# A minibinder against a DUF488 domain-containing protein from Microbacterium

Target sequence: MIGIGYEGLSGDQLVASLKAEGIEVLVDVRLTPLSRKPGLSKRALSAALTAAGIRYVHDRRLGNPKENRSAYADAASEDGVAARARYRELISGGEGADAVRELAALAEEHAVAVLCFEADQTHCHREQVIAAVKEVVTSVLV

Starting binder: QFPYGSLKGSESITDDVLRRMIRDDRRAGNIKLAAEQQDVLDTTGPDVKAAKKKRLYRILMIIFGDQ

A model of the two together, with the target as the first chain:
Amino acid sequence: MIGIGYEGLSGDQLVASLKAEGIEVLVDVRLTPLSRKPGLSKRALSAALTAAGIRYVHDRRLGNPKENRSAYADAASEDGVAARARYRELISGGEGADAVRELAALAEEHAVAVLCFEADQTHCHREQVIAAVKEVVTSVLV
Amino acid sequence: QFPYGSLKGSESITDDVLRRMIRDDRRAGNIKLAAEQQDVLDTTGPDVKAAKKKRLYRILMIIFGDQ
């Protein structure tokens, strides 16, 4: 399971990257999959991926609230640490935890990529989604 | 509400990671790699075995991969 960000990519470049990685399912973890960049809105992206034989899934339960995003740019700052802690808590229970478990089950059956905006995975909540799935899967070994 | 639709994953997380990689390769005596991981955890046919090996590979990449 890999992460991918569309920052600096066209829709065609994103699809080409996913094909090159052999991805079967793209899971969009943007809270609101809006983009003015052509081909990167939910509807346009879904259509392009379907044409490429890639399933598109939007999972709002894994979204990062808008007010929690800007602090991700500086992971070492107090605000950056706090924002990451808030997101981690958000996906540790309720619908978020359900989404993580469902994503783990999906990644067992398919080659999955997790999508958000930032090219740098350390500046985006998708890194924490990937880590949470790893924790669920690894917990089986205990 | 199932955002994944018909893409639901398996229940087993590859048969509890091939039952803890067959009790840690039979307590590290490895015993022909725990009888080839107990013939890929008691599969019933080459197509079923091939599918389960793919699932196992994906799970192991999640546990031990960096992505």

All structures and binding effects described here are inferred by computation, and none has been measured.

## D16E

What does D16E do in the binder's first helix? The design ranks about level with the starting sequence, which remains the parent. Aspartate and glutamate both only graze the target's Val140, so an extra methylene with the same charge seems to offer little.

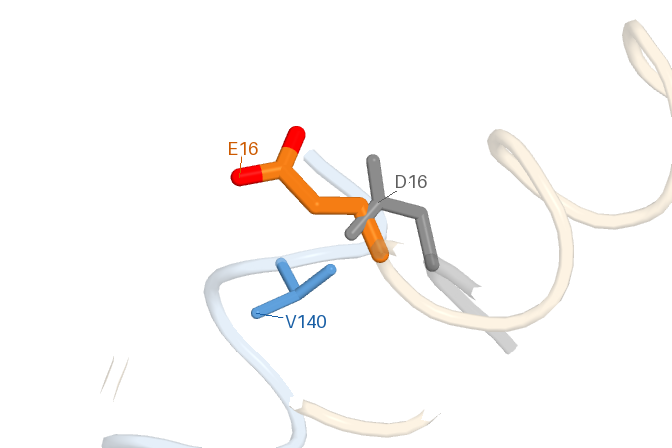
D16E near Val140, with the old side chain gray, the new one orange and target residues blue. Throughout, dashed lines are the polar contacts of just the one model drawn; some don't hold up in repeat predictions, and the text doesn't count them.

## S12H and I63V

How does the binder fare with S12H in a loop and I63V in its third helix? It is predicted to bind better, and becomes the parent sequence. His12 gives up serine's faint contact with the target's Glu108. Ile63 packs against the target's Val137 and Leu141, whereas Val63 makes a backbone hydrogen bond with target Lys134.

The pose also shifts: the binder's Tyr4 loses several contacts, while its Lys32 reaches the target's Leu141 and Val142. Neither replacement can be credited alone.

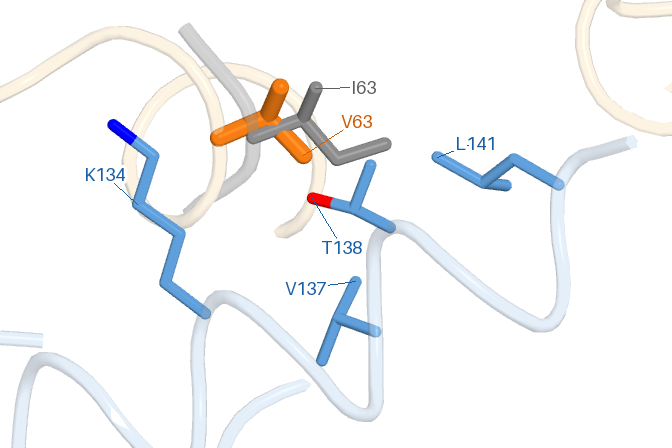
I63V beside the target's Lys134, Val137, Thr138 and Leu141.

## I62K

What follows from I62K, also in the third helix? The design is far less likely to bind, by the model, and is set aside. Ile62 rests against the target's Ala107, Val133, Lys134 and Val137, but with lysine no reliable pose emerges. A charge is probably costly on this largely nonpolar patch.

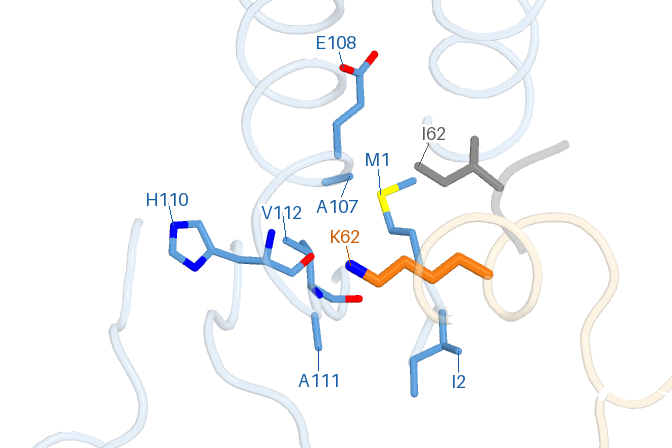
I62K overlaid on the parent's pose, near target residues including Ala107, Glu108 and His110.

## N30F and I62A

Suppose the loop replacement N30F is paired with I62A? A much weaker binder is expected, so the parent sequence stays. The complex cannot be placed with confidence. Asn30 only brushes the target's Leu141 and Val142, so shrinking the well-packed Ile62 is the likelier cause, although the pair cannot be separated.

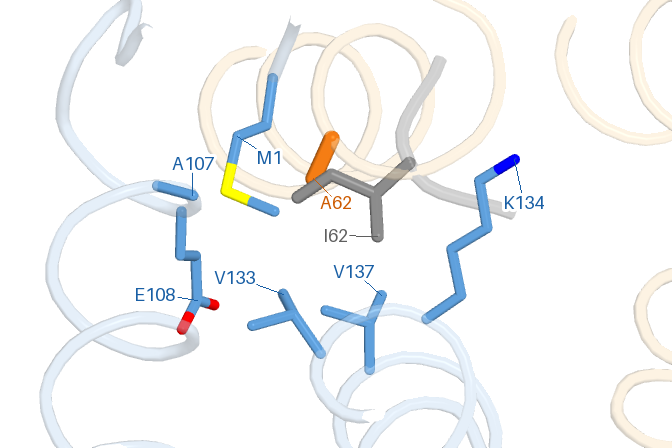
I62A with the target's Ala107, Val133, Lys134 and Val137.

## R55Y and R58S

What happens when R55Y and R58S exchange two arginines in the third helix? The design ranks far lower and is dropped. In the parent sequence, Arg55 forms salt bridges with the target's Glu108 and Glu109, while Arg58 hydrogen-bonds to their backbone and lies against His110. The new design has no dependable pose, perhaps because it removes two positive charges facing an acidic patch.

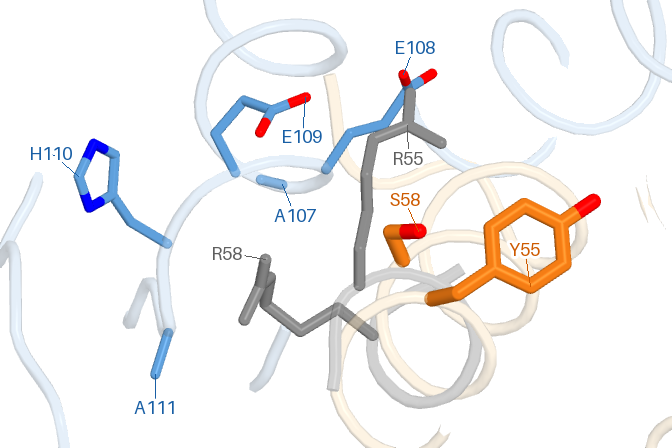
R55Y and R58S overlaid on the parent's pose, near the target's Glu108, Glu109 and His110.

## E36L

How does E36L play out in the second helix? Predicted binding is far better, and this design becomes the parent sequence. Glu36 has no lasting target contact, and Leu36 only skims the target's Leu141. Meanwhile, the binder's Val63 gains packing against target Val137 and Thr138, and its Lys32 loses a backbone hydrogen bond to Leu141 and its contact with Val142.

These contacts hardly explain so large a gain. Leucine may stabilize the binder's helix, or spare a nonpolar neighborhood a negative charge.

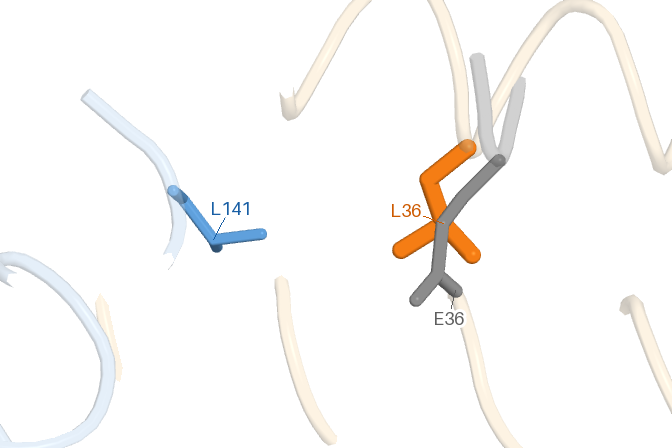
E36L beside the target's Leu141.

## K32R

What about K32R, in the same helix? The ranking is essentially unchanged, and Lys32 is kept. Both side chains pack against the target's Leu141. Arginine adds a hydrogen bond to the backbone of target Val140, with no evident benefit.

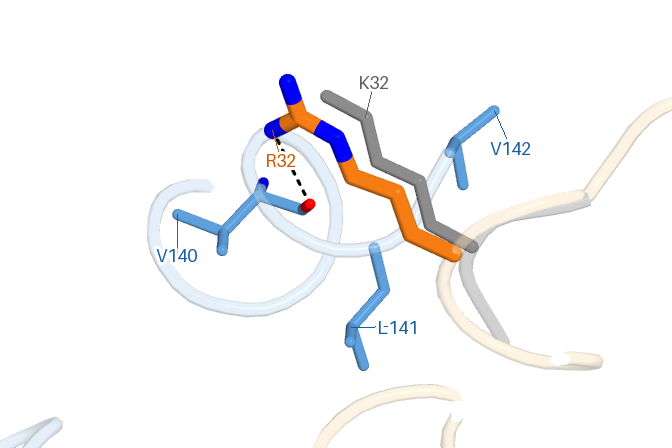
K32R with the target's Val140, Leu141 and Val142.

## K32Y

And if the replacement there is K32Y? The design is expected to be a weaker binder and is not carried forward. Tyrosine still lies against the target's Leu141, and the binder's Ile59 now reaches that residue too, so the contacts do not explain the decline. The position may prefer the flexibility or positive charge that lysine and arginine share.

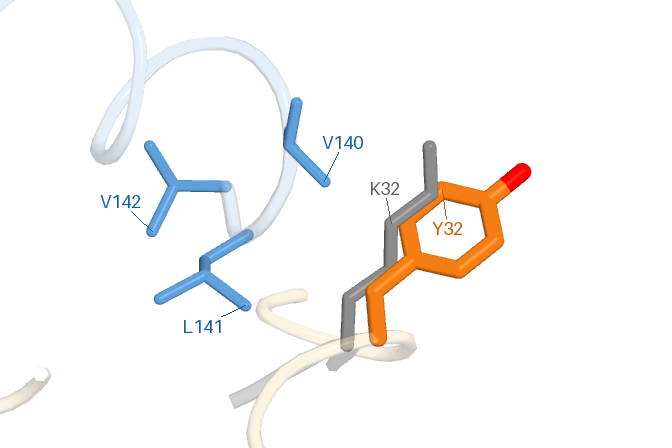
K32Y with the target's Val140, Leu141 and Val142.

## R58N

What does R58N do in the third helix? By the model, the design is more likely to bind, and it takes over as the parent sequence. Arg58 spans the target's Glu108, Glu109 and His110. The shorter Asn58 keeps only the packing against Glu108 and the hydrogen bond to its backbone, while the binder's Lys54 gains a salt bridge to target Glu24.

Position 58 therefore needs no positive charge in this design. A compact amide may supply the hydrogen bond with less flexibility to lose.

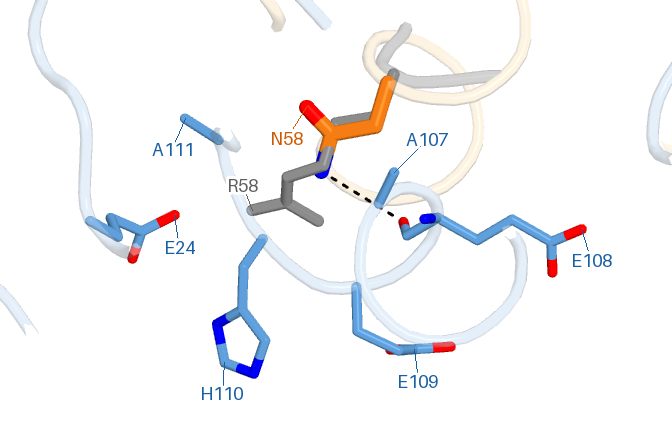
R58N among target residues including Glu24, Glu108, Glu109 and His110.

## K32R with Asn58

How does K32R fare with Asn58 in place? It is predicted to bind about as well as the parent sequence, which is retained. Arginine simply takes over lysine's packing against the target's Leu141.

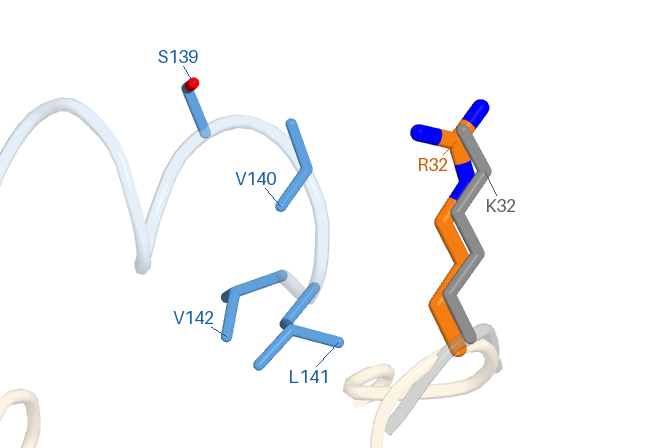
K32R near the target's Ser139, Val140, Leu141 and Val142.

## N58T

What comes of N58T, which offers a different small polar side chain? The design ranks far lower, and Asn58 stays. Threonine still touches the target's Glu108 but loses the hydrogen bond to its backbone, and the binder's Ile62 slips off target Val133.

Arginine and asparagine both make that bond, which suggests that it matters. Threonine's hydroxyl may not reach far enough, and branching close to the backbone also suits a helix poorly.

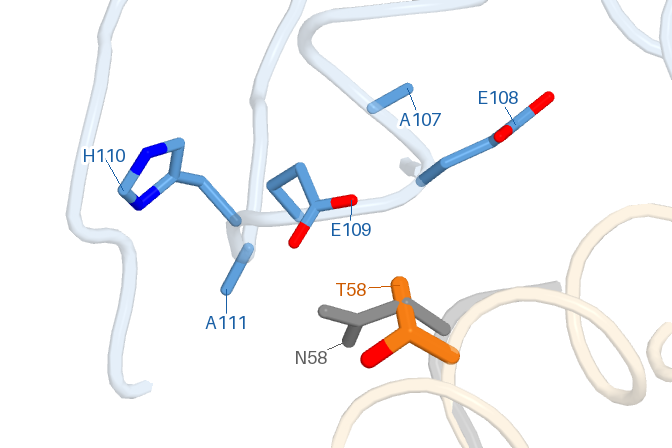
N58T near the target's Ala107, Glu108, Glu109 and His110.

## R55A and Q67T

What is the effect of R55A together with Q67T at the binder's C-terminus? The design is predicted to bind worse and is discarded. Ala55 barely reaches the target's Glu108, and arginine's salt bridges to Glu108 and Glu109 are gone. Gln67 brushes the target's Gln121 and Ile130, and Thr67 only the latter. The lost salt bridges seem the larger change, though neither replacement is tested alone.

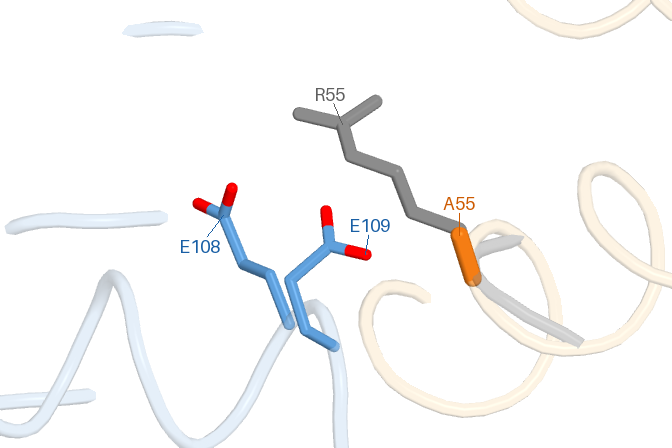
R55A beside the target's Glu108 and Glu109.

## V63A

Where does V63A leave the third helix? The design is about as likely to bind, by the model, so the parent sequence stands. Valine's packing against the target's Val137 gives way to glancing contacts with Lys134, Val137, Thr138 and Leu141. The binder's Lys32 and Phe64 pick up target Val142 and Leu141, respectively, which may compensate.

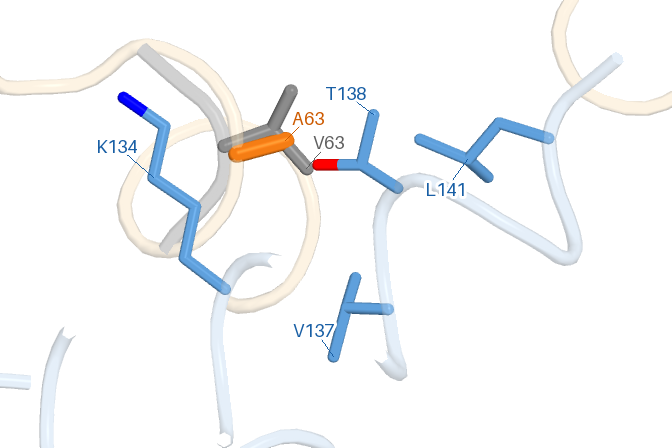
V63A with the target's Lys134, Val137, Thr138 and Leu141.

## V63I

And V63I, which restores the starting residue? This design is expected to be a stronger binder and becomes the parent sequence. Isoleucine keeps the contact with the target's Val137 and extends to Leu141 and Val142. It plausibly covers nonpolar surface that valine and alanine are too short to fill. The earlier gain from S12H with I63V thus shows no general preference for valine.

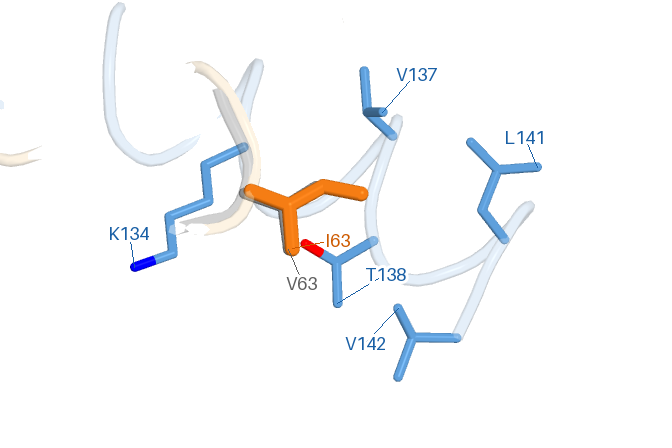
V63I with target residues including Val137, Leu141 and Val142.

## R55I and Q67V

How do R55I and Q67V, in the third helix and at the C-terminus, work together? The model finds binding far less likely, and the parent sequence is kept. There, Arg55 pairs with the target's Glu108 and Glu109, and Gln67 packs against target Ile130. The new design yields no trustworthy pose. Isoleucine cannot form salt bridges, a likely cause, but Val67 may share the blame.

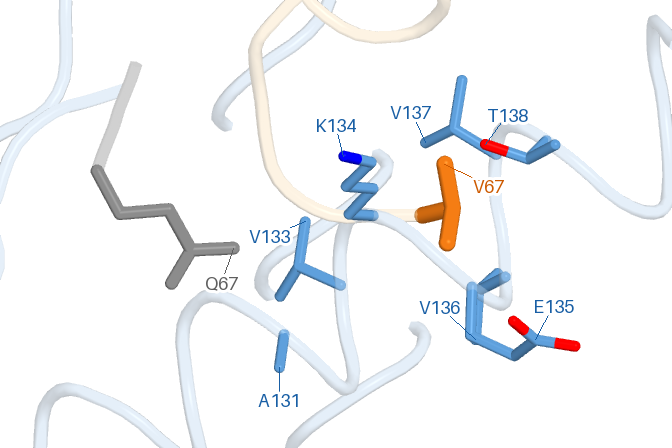
Q67V overlaid on the parent's pose, near target residues including Val133, Lys134 and Val137.

## K32R with Asn58 and Ile63

What does K32R do alongside Asn58 and Ile63? The design ranks about the same, and lysine remains. Arginine keeps the packing against the target's Leu141 and adds a hydrogen bond to the backbone of Val140, again showing that an extra bond need not improve a prediction.

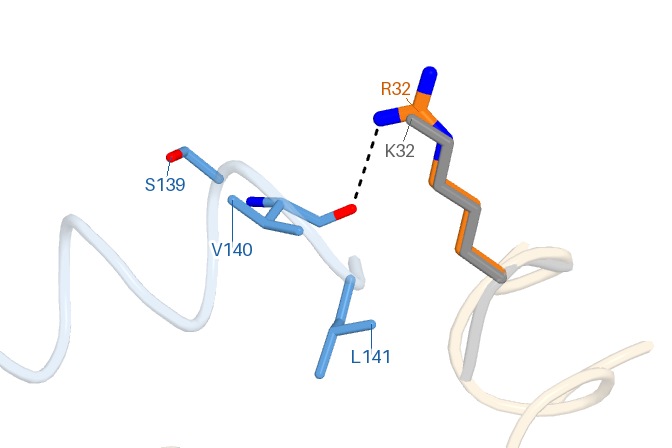
K32R near the target's Ser139, Val140 and Leu141.

## What the target wants from a binder

The best design carries S12H, E36L and R58N, and is predicted to bind far better than the starting sequence, with a confidently modelled interface.

Its sequence is: QFPYGSLKGSEHITDDVLRRMIRDDRRAGNIKLAALQQDVLDTTGPDVKAAKKKRLYNILMIIFGDQ

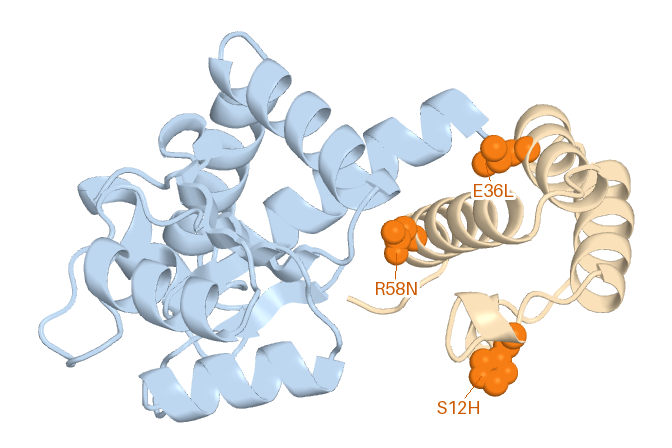
The final complex, with the target pale blue, the binder pale orange and side chains that differ from the start as orange spheres.

The predictions favor an interface carried mainly by the binder's third helix. Its Ile59, Ile62 and Ile63 supply bulky nonpolar side chains to a target surface that includes Ala107, Val133, Val137, Leu141 and Val142. Beside them, the positive Lys54 and Arg55 pair with the target's Glu24, Glu108 and Glu109. Position 58 is best served by a donor that reaches the backbone of target Glu108, with asparagine ahead of arginine.

In the second helix, the predictions favor leucine over glutamate at position 36 and accept lysine or arginine at 32, next to the backbone hydrogen bond between the binder's Leu33 and the target's Leu141. They argue against lysine at 62, threonine at 58 and tyrosine at 32. Shrinking Ile62 or removing Arg55 also looks unfavorable, although those replacements appear only in combination with others.